Designing a minibinder against a TraR/DksA family regulator

The target is a TraR/DksA family transcriptional regulator from Saccharospirillum.

Target sequence: MTLSDDFLAHQGDELTALKERLTEELAYFREAAAPVTLDQAQVGRLSRIDAIGQQEMHKAAAVQTEQRLRRVLVAMRKLESGDYGDCDQCDEAIEPRRLEAQPEVSLCLRCQGASEGH

Starting binder: GIEEVIAELDPELLEFLYRVIKAAFELFPDDPEAVRNAVTSVVRRLIEDFKEEGEEEEEEEIEVLERLYLFLQNADIGSLFRNFRRIVEEAQ

Predicted complex (target, then binder):
């Protein structure tokens, strides 16, 4: 089945909003992950490990946000080229409800399950 | 096995790592690879910090952390979380 023009327009609006949100989140996480120089002679062990934990959690969030943003940008290009909604692996149509839940997905449920093996 | 490695951790470090794993699962509930990567990065950074600070009491902890780091490379991160939770709760 082909996706309607109304559905594609809605998905474009959702991808644009998501792009803007993820761009802001990425900037926040990168700033929050920035190293903070502490005088080690004046800072105890517990303070050092707490700083490491916080920095690494924000860094992990930044990596994941960046990866999601890349998928959003690819999906937006697919809307422009007319390829939106096709699974990158098997070329079958991605389920419309899957696209509604996550407009940036590139794999159908079957292929997504296969890739998550490792 | 891994239960022995976790049990060898200093209590403060054990509780800290448990909170890190818990926070990682809260941030990435559907992405166990992201959880593993985040926890691995924390452990690597702890090893680097402890080596740089050079205190004798931390040498034994470095060995324990290095074993945990190796386990993380292939571990089921959900199973690791449950082991940490159980051991932390038993220490209470």
């Amino acid at each position: 089945m082909t996706l309607s023009d109304d559905f594609l327009a809605h998905q474009g609006d959702e991808l644009t909003a998501l792009k803007e949100r993820l761009t802001e989140e990425l900037a926040y996480f990168r700033e929050a992950a920035a190293p903070v120089t502490l005088d080690q002679a004046q800072v105890g062990r517990l303070s050092r490990i707490d700083a490491i934990g916080q920095q690494e959690m924000h860094k992990a969030a930044a990596v994941q946000t960046e990866q999601r943003l890349r998928r959003v940008l690819v999906a937006m290009r697919k809307l422009e080229s007319g390829d939106y909604g096709d699974c990158d692996q098997c070329d079958e149509a991605i389920e419309p409800r899957r696209l509604e839940a996550q407009p940036e997905v590139s794999l159908c449920l079957r292929c997504q399950g296969a890739s998550e093996g490792h | 096995g891994i239960e022995e490695v976790i049990a060898e951790l200093d209590p403060e470090l054990l509780e800290f790592l448990y909170r890190v794993i818990k926070a990682a699962f809260e941030l990435f509930p559907d992405d166990p690879e992201a959880v593993r990567n985040a926890v691995t990065s924390v452990v690597r950074r702890l090893i680097e910090d402890f080596k740089e600070e050079g205190e004798e009491e931390e040498e034994e902890e470095i060995e324990v952390l290095e074993r945990l780091y190796l386990f993380l490379q292939n571990a089921d991160i959900g199973s690791l979380f449950r082991n940490f939770r159980r051991i932390v709760e038993e220490a209470q």

All structures and binding effects here are computed rather than measured, and they may be mistaken.

The first variant is A38L, and predicted binding goes up. In the binder's third helix, A38 only grazes target M57 and A60. Leucine reaches far enough to rest against both, and against target E56, while binder A23 also settles onto M57. Binder F28 and D31 give up contacts with target A61 and Q64, but covering more nonpolar surface apparently outweighs that loss. A38L is carried forward in the running best.

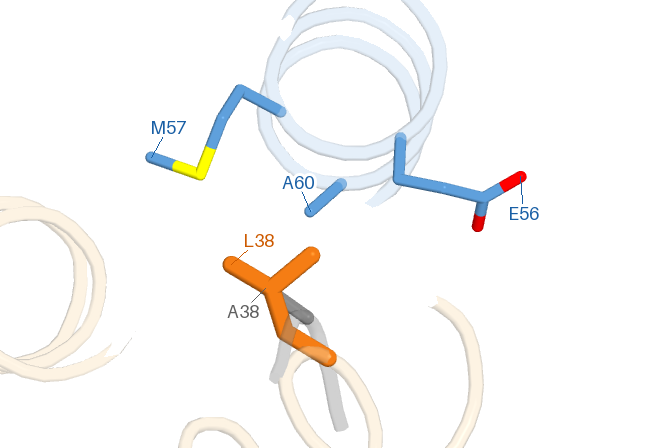
A38L beside target E56, M57 and A60, with the old side chain gray, the new one orange and target residues blue. These views use one predicted model apiece and draw its polar contacts as dashes; the discussion ignores those that don't recur across predictions.

The predicted effect of L13W/F28L is weaker binding. In the binder's second helix, tryptophan turns a glancing contact with target I49 into real packing. In the following loop, leucine keeps the phenylalanine's contact with target Q64 but loses A60. Binder D10 also loses its salt bridge to target R45, and binder F16 leaves target G53. The tryptophan may displace its neighbors, though this pair cannot separate the two changes.

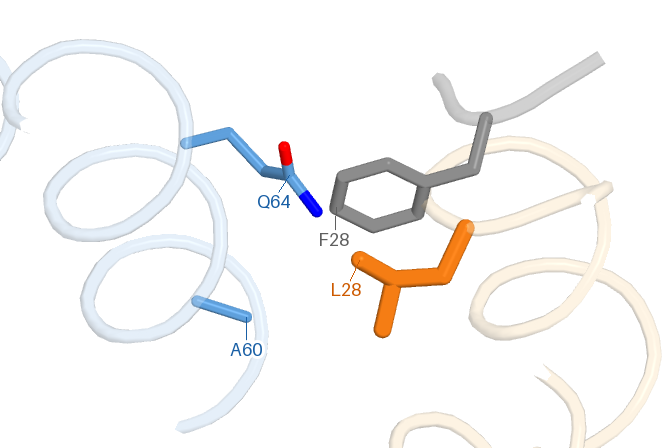
F28L with target A60 and Q64.

With A23K/E53H, the interface is expected to be about as good as that of the running best. Lysine, in the second helix, lies against target M57 as alanine does, presumably through its hydrocarbon stem. Histidine, in the third, keeps the contact with target R48, adds a hydrogen bond to it and reaches target Q40. Extra contacts need not bring a gain, and neither change is kept.

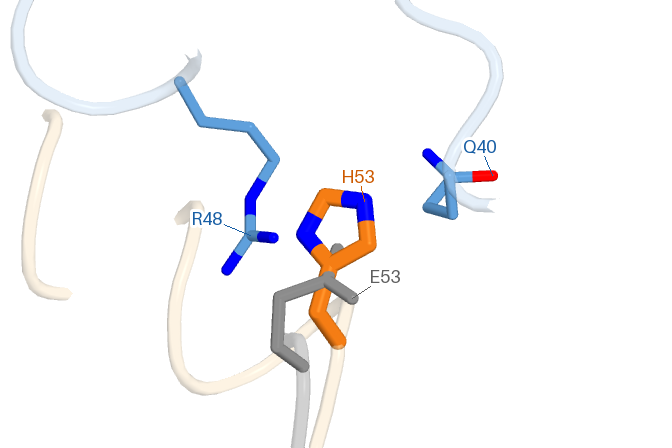
E53H with target Q40 and R48.

The A24L/S41K form is predicted to hold the target less tightly. Leucine in the second helix now presses on target M57, which alanine only brushes, but binder L38 loses both M57 and E56. The two leucines may compete for space. Lysine at 41, like serine, hardly reaches target E56, so its charge finds no salt bridge there.

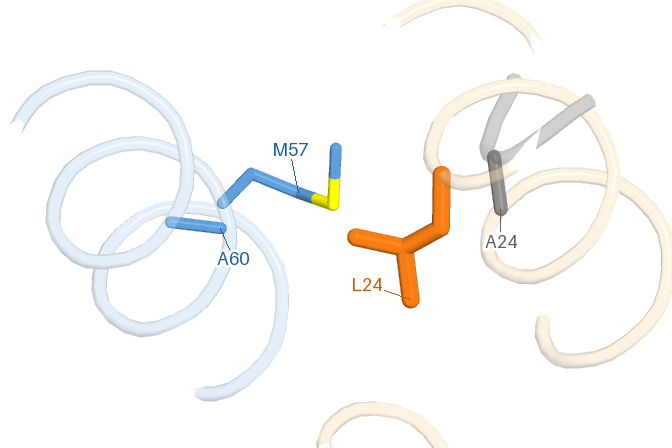
A24L with target M57 and A60.

For E55R, predicted binding moves neither up nor down. Neither glutamate nor arginine makes a lasting target contact from this binder loop, which probably explains why even a charge reversal matters so little. The running best stands.

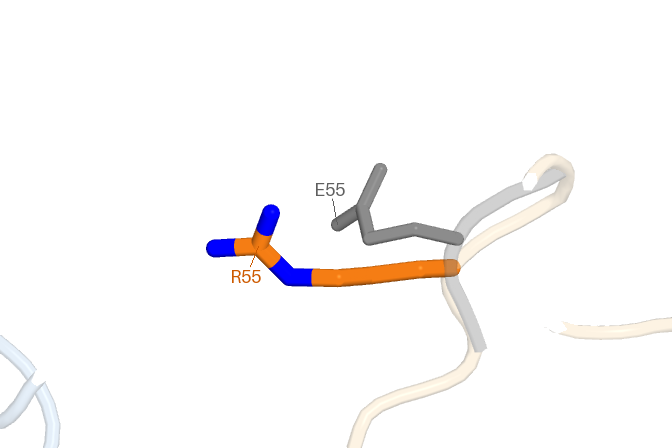
E55R, with no target residue near enough to be drawn.

The expected effect of L13E/R45M is much weaker binding. In the running best, binder L13 lightly touches target R45 and I49. Binder R45, in the third helix, lies against target I52 and E56, with a hydrogen bond to Q55 and a salt bridge to E56. The variant puts a charge near a nonpolar residue and removes another from a polar network. Either could hurt, but its placement on the target is too uncertain to read new contacts.

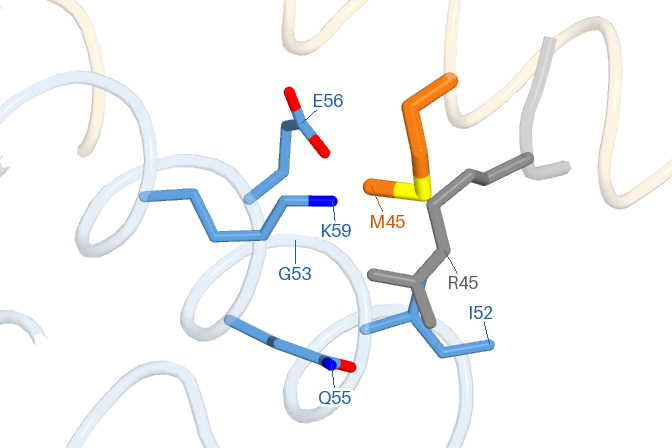
R45M with target I52, G53, Q55, E56 and K59.

The modelled E61D interface is about as good as that of the running best. Aspartate is one carbon shorter than glutamate, yet still forms the salt bridge from the binder's fourth helix to target R45. Either length of acid seems to serve, and the change is not adopted.

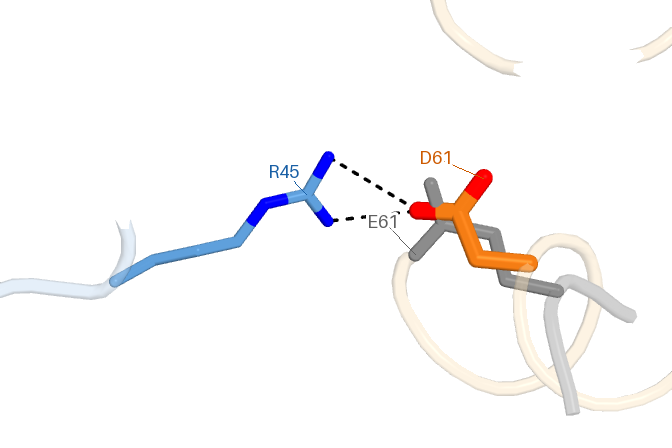
E61D with target R45.

The L13I/A24L form has a looser predicted grip. Isoleucine skims target R45 and I49 much as leucine does. L24 again leans on target M57 while binder L38 loses M57 and E56, and binder E61 loses its bridge to target R45. The repeated rearrangement casts suspicion on A24L, although it has only been tried with other changes.

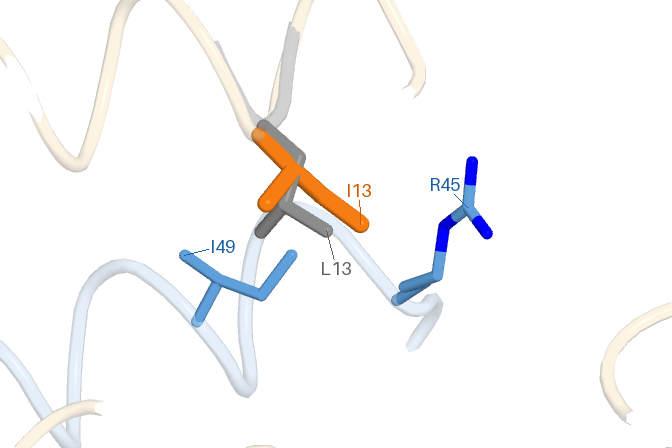
L13I with target R45 and I49, the old binder laid onto the new pose.

For V42R, predicted binding falls steeply. Valine in the third helix sits against target E56, so arginine might seem to offer a salt bridge. Yet no reliable bound arrangement emerges. A reasonable inference is that this site is too enclosed for a long, charged side chain.

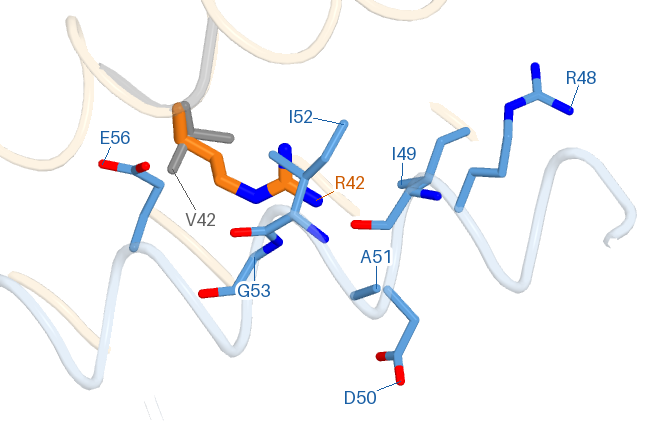
V42R laid onto the earlier design's pose, with target R48, I49, D50, A51, I52, G53 and E56.

The computed effect of F28E is that binding stays about the same. Glutamate keeps the loop's contact with target Q64 and loses A60, which binder L27 takes over. The aromatic ring thus looks dispensable, suggesting that tryptophan was the costlier half of L13W/F28L. With no gain, the running best retains F28.

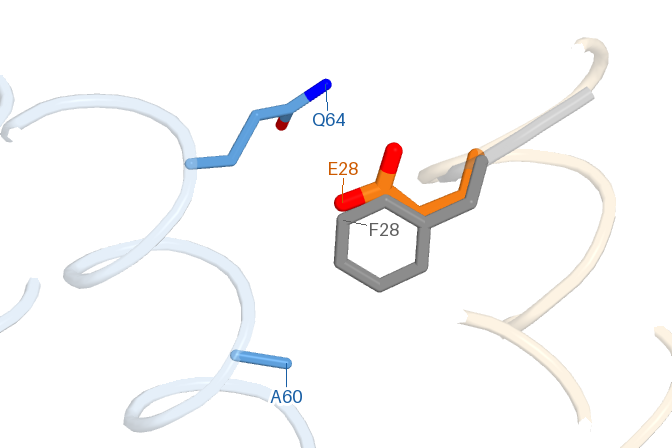
F28E with target A60 and Q64.

The L13P/F28Y interface is predicted to be far poorer than that of the running best. Tyrosine preserves packing on target A60 and Q64 and adds a hydrogen bond to the A60 backbone. Proline loses the light contact with target I49. Since proline cannot donate a backbone hydrogen bond, it may disturb the second helix, making it the likelier cause, though not a proven one.

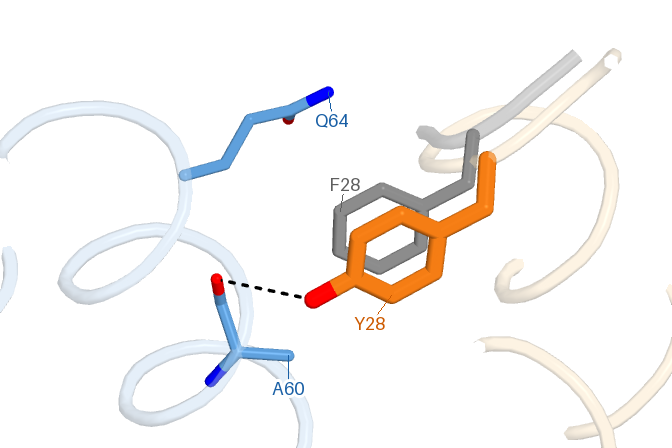
F28Y with target A60 and Q64.

The R45M form is expected to hold the target far less tightly. Methionine still lies against target I52 and E56, but cannot replace arginine's salt bridge to E56 or its hydrogen bond to Q55. Those interactions appear to outweigh any repulsion from nearby target K59. This change alone could account for the large drop with L13E/R45M.

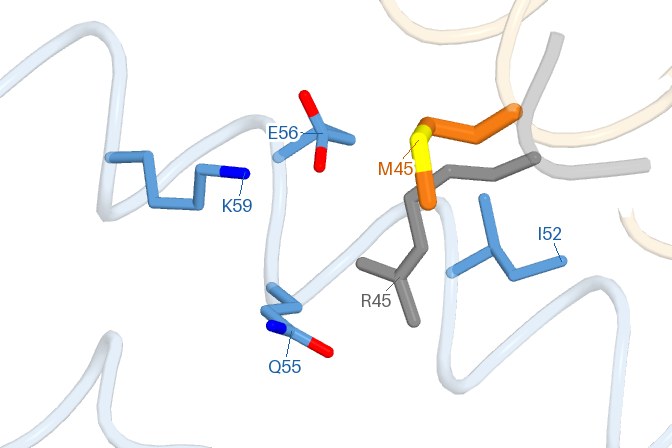
R45M with target I52, Q55, E56 and K59.

For E53Q, predicted binding is essentially level. Glutamine rests against target R48 just as glutamate does. Together with the histidine variant, this suggests that binder position 53 needs no negative charge. The change is not kept.

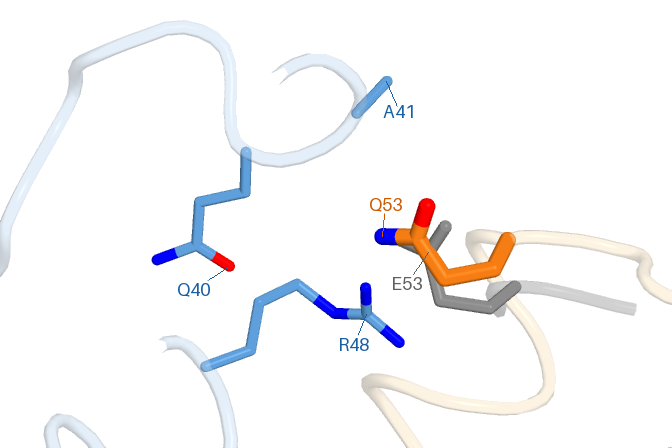
E53Q with target Q40, A41 and R48.

The predicted effect of A23L/L38P is neither stronger nor weaker binding. L23 maintains the contact with target M57. Proline at 38 keeps target A60 but loses E56 and M57, while binder L27 also moves onto A60. The larger residue at 23 may compensate, but the contacts do not fully explain this tolerance. They do show that losing those L38 contacts is not always costly. The running best is unchanged.

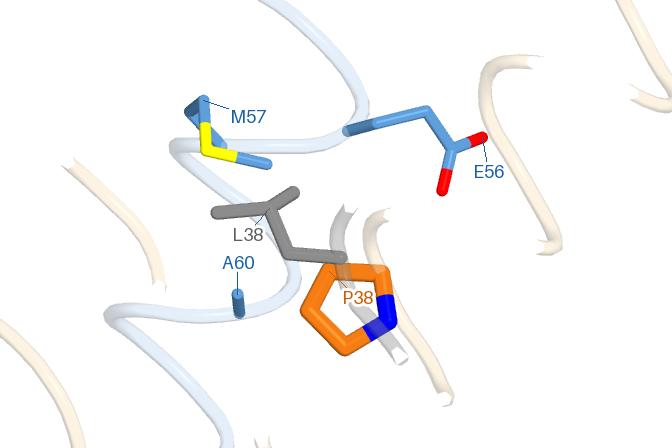
L38P with target E56, M57 and A60.

The L13Y/S41K interface is expected to be worse than that of the running best. Tyrosine lies against target I49 and R45 and hydrogen-bonds to the latter, but binder D10 and E61 both lose their salt bridges to that arginine. This may be a poor exchange. Lysine again hardly reaches target E56 and, appearing in two variants predicted to be weaker, could share responsibility.

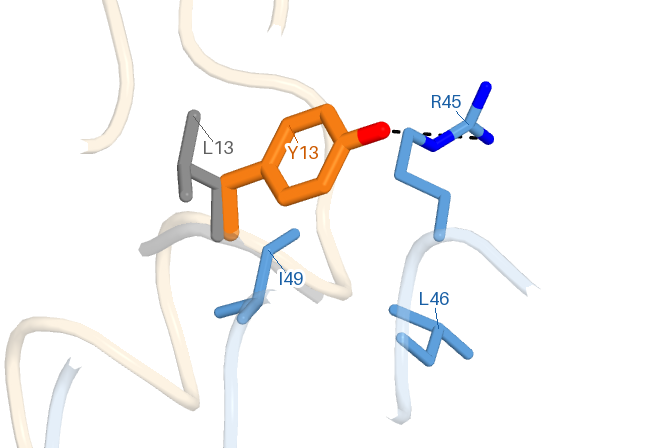
L13Y with target R45, L46 and I49.

The N37Y/E55R form is predicted to grip the target more tightly. Asparagine in the third helix has no lasting contact, whereas tyrosine spreads across target A60, V63 and Q64. Binder L27 reaches target F29 and binder F16 reaches D50, although L38 leaves target E56 and M57. The new arginine lies near the like charge of target R48 and made little difference alone, so the ring's added coverage probably supplies the gain. Both changes join A38L in the running best.

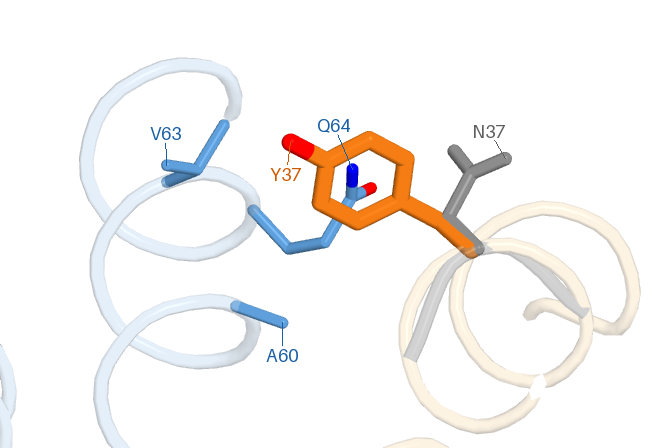
N37Y with target A60, V63 and Q64, the old binder laid onto the new pose.

For V42T/N74R, predicted binding drops sharply. Valine now fits against target E56 and M57, while threonine only skims I52 and E56. Position 74, in the fourth helix, has no lasting target contact with either residue. Threonine is about the size of valine but carries a hydroxyl, so this result and V42R together suggest that position 42 needs to be nonpolar. An indirect effect of N74R remains possible.

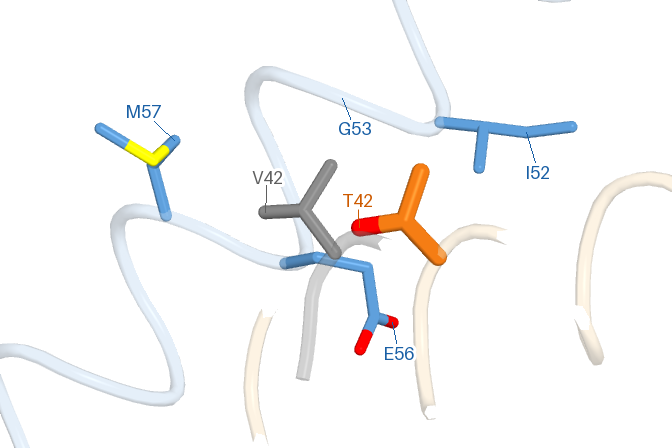
V42T with target I52, G53, E56 and M57.

The predicted effect of Y37L/E58Y is far weaker binding. Leucine makes no stable contact with the target A60, V63 and Q64 patch that tyrosine covers. In the fourth helix, E58Y trades salt bridges to target R45 and R48 for packing on R45 alone. Both losses are plausible causes, and their shares are unknown.

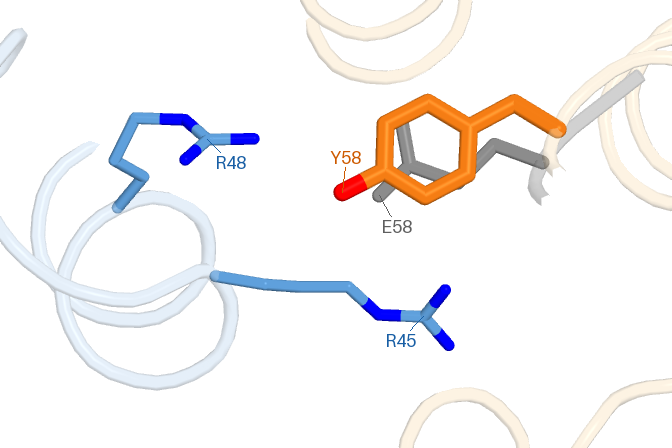
E58Y with target R45 and R48, the old binder laid onto the new pose.

The L27R/L38Y interface is expected to be much worse than that of the running best. Arginine in the second helix leaves target F29 for M57, which binder A23 no longer touches. Tyrosine at 38 exchanges target A61 for E56 and M57, keeps A60 and hydrogen-bonds to the G53 backbone, while binder Y37 loses target Q64. The larger side chains may crowd the region around target M57, though neither is tested alone.

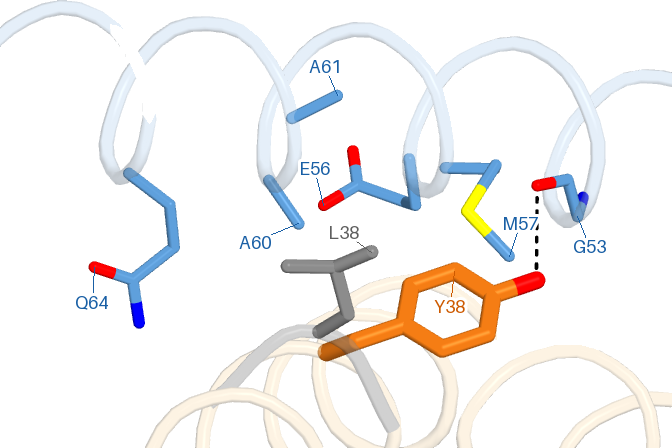
L38Y with target G53, E56, M57, A60, A61 and Q64.

The best design overall is N37Y/A38L/E55R, which has a confidently modelled interface and is predicted to bind better than the start.

Final binder: GIEEVIAELDPELLEFLYRVIKAAFELFPDDPEAVRYLVTSVVRRLIEDFKEEGREEEEEEIEVLERLYLFLQNADIGSLFRNFRRIVEEAQ

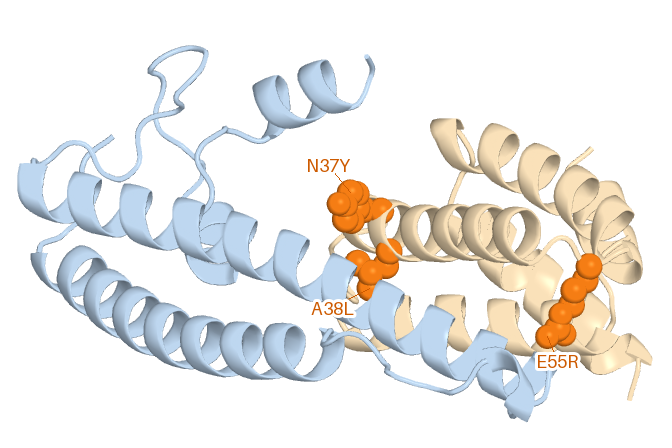
The final complex, with the target pale blue, the binder pale orange and side chains that differ from the start as orange spheres.

The predictions favor nonpolar coverage of the target's helical face from I49 to Q64, supported by charge pairing. On the binder, that means an aromatic ring at 37 over target A60, V63 and Q64, a medium-sized nonpolar residue such as leucine at 38, and a compact nonpolar valine at 42 against target E56 and M57. Binder F16, L46 and F50 cover target I49 in the final model, but their individual importance is untested.

Arginine is favored at binder 45, beside target I52 and E56, although in the final model the salt bridge to E56 comes from binder R44. Acids at binder 10, 58 and 61 pair with target R45, and those at 49, 53 and 58 with target R48. Binder positions 23, 28, 53 and 55 appear tolerant of the residues tried.

The predictions most clearly disfavor arginine at binder 42 and methionine at 45. Paired changes also advise caution about threonine at 42, replacing L13, lysine at 41, and extra bulk at 24 or 38. They give little reason to add a new contact at the cost of existing salt bridges to target R45.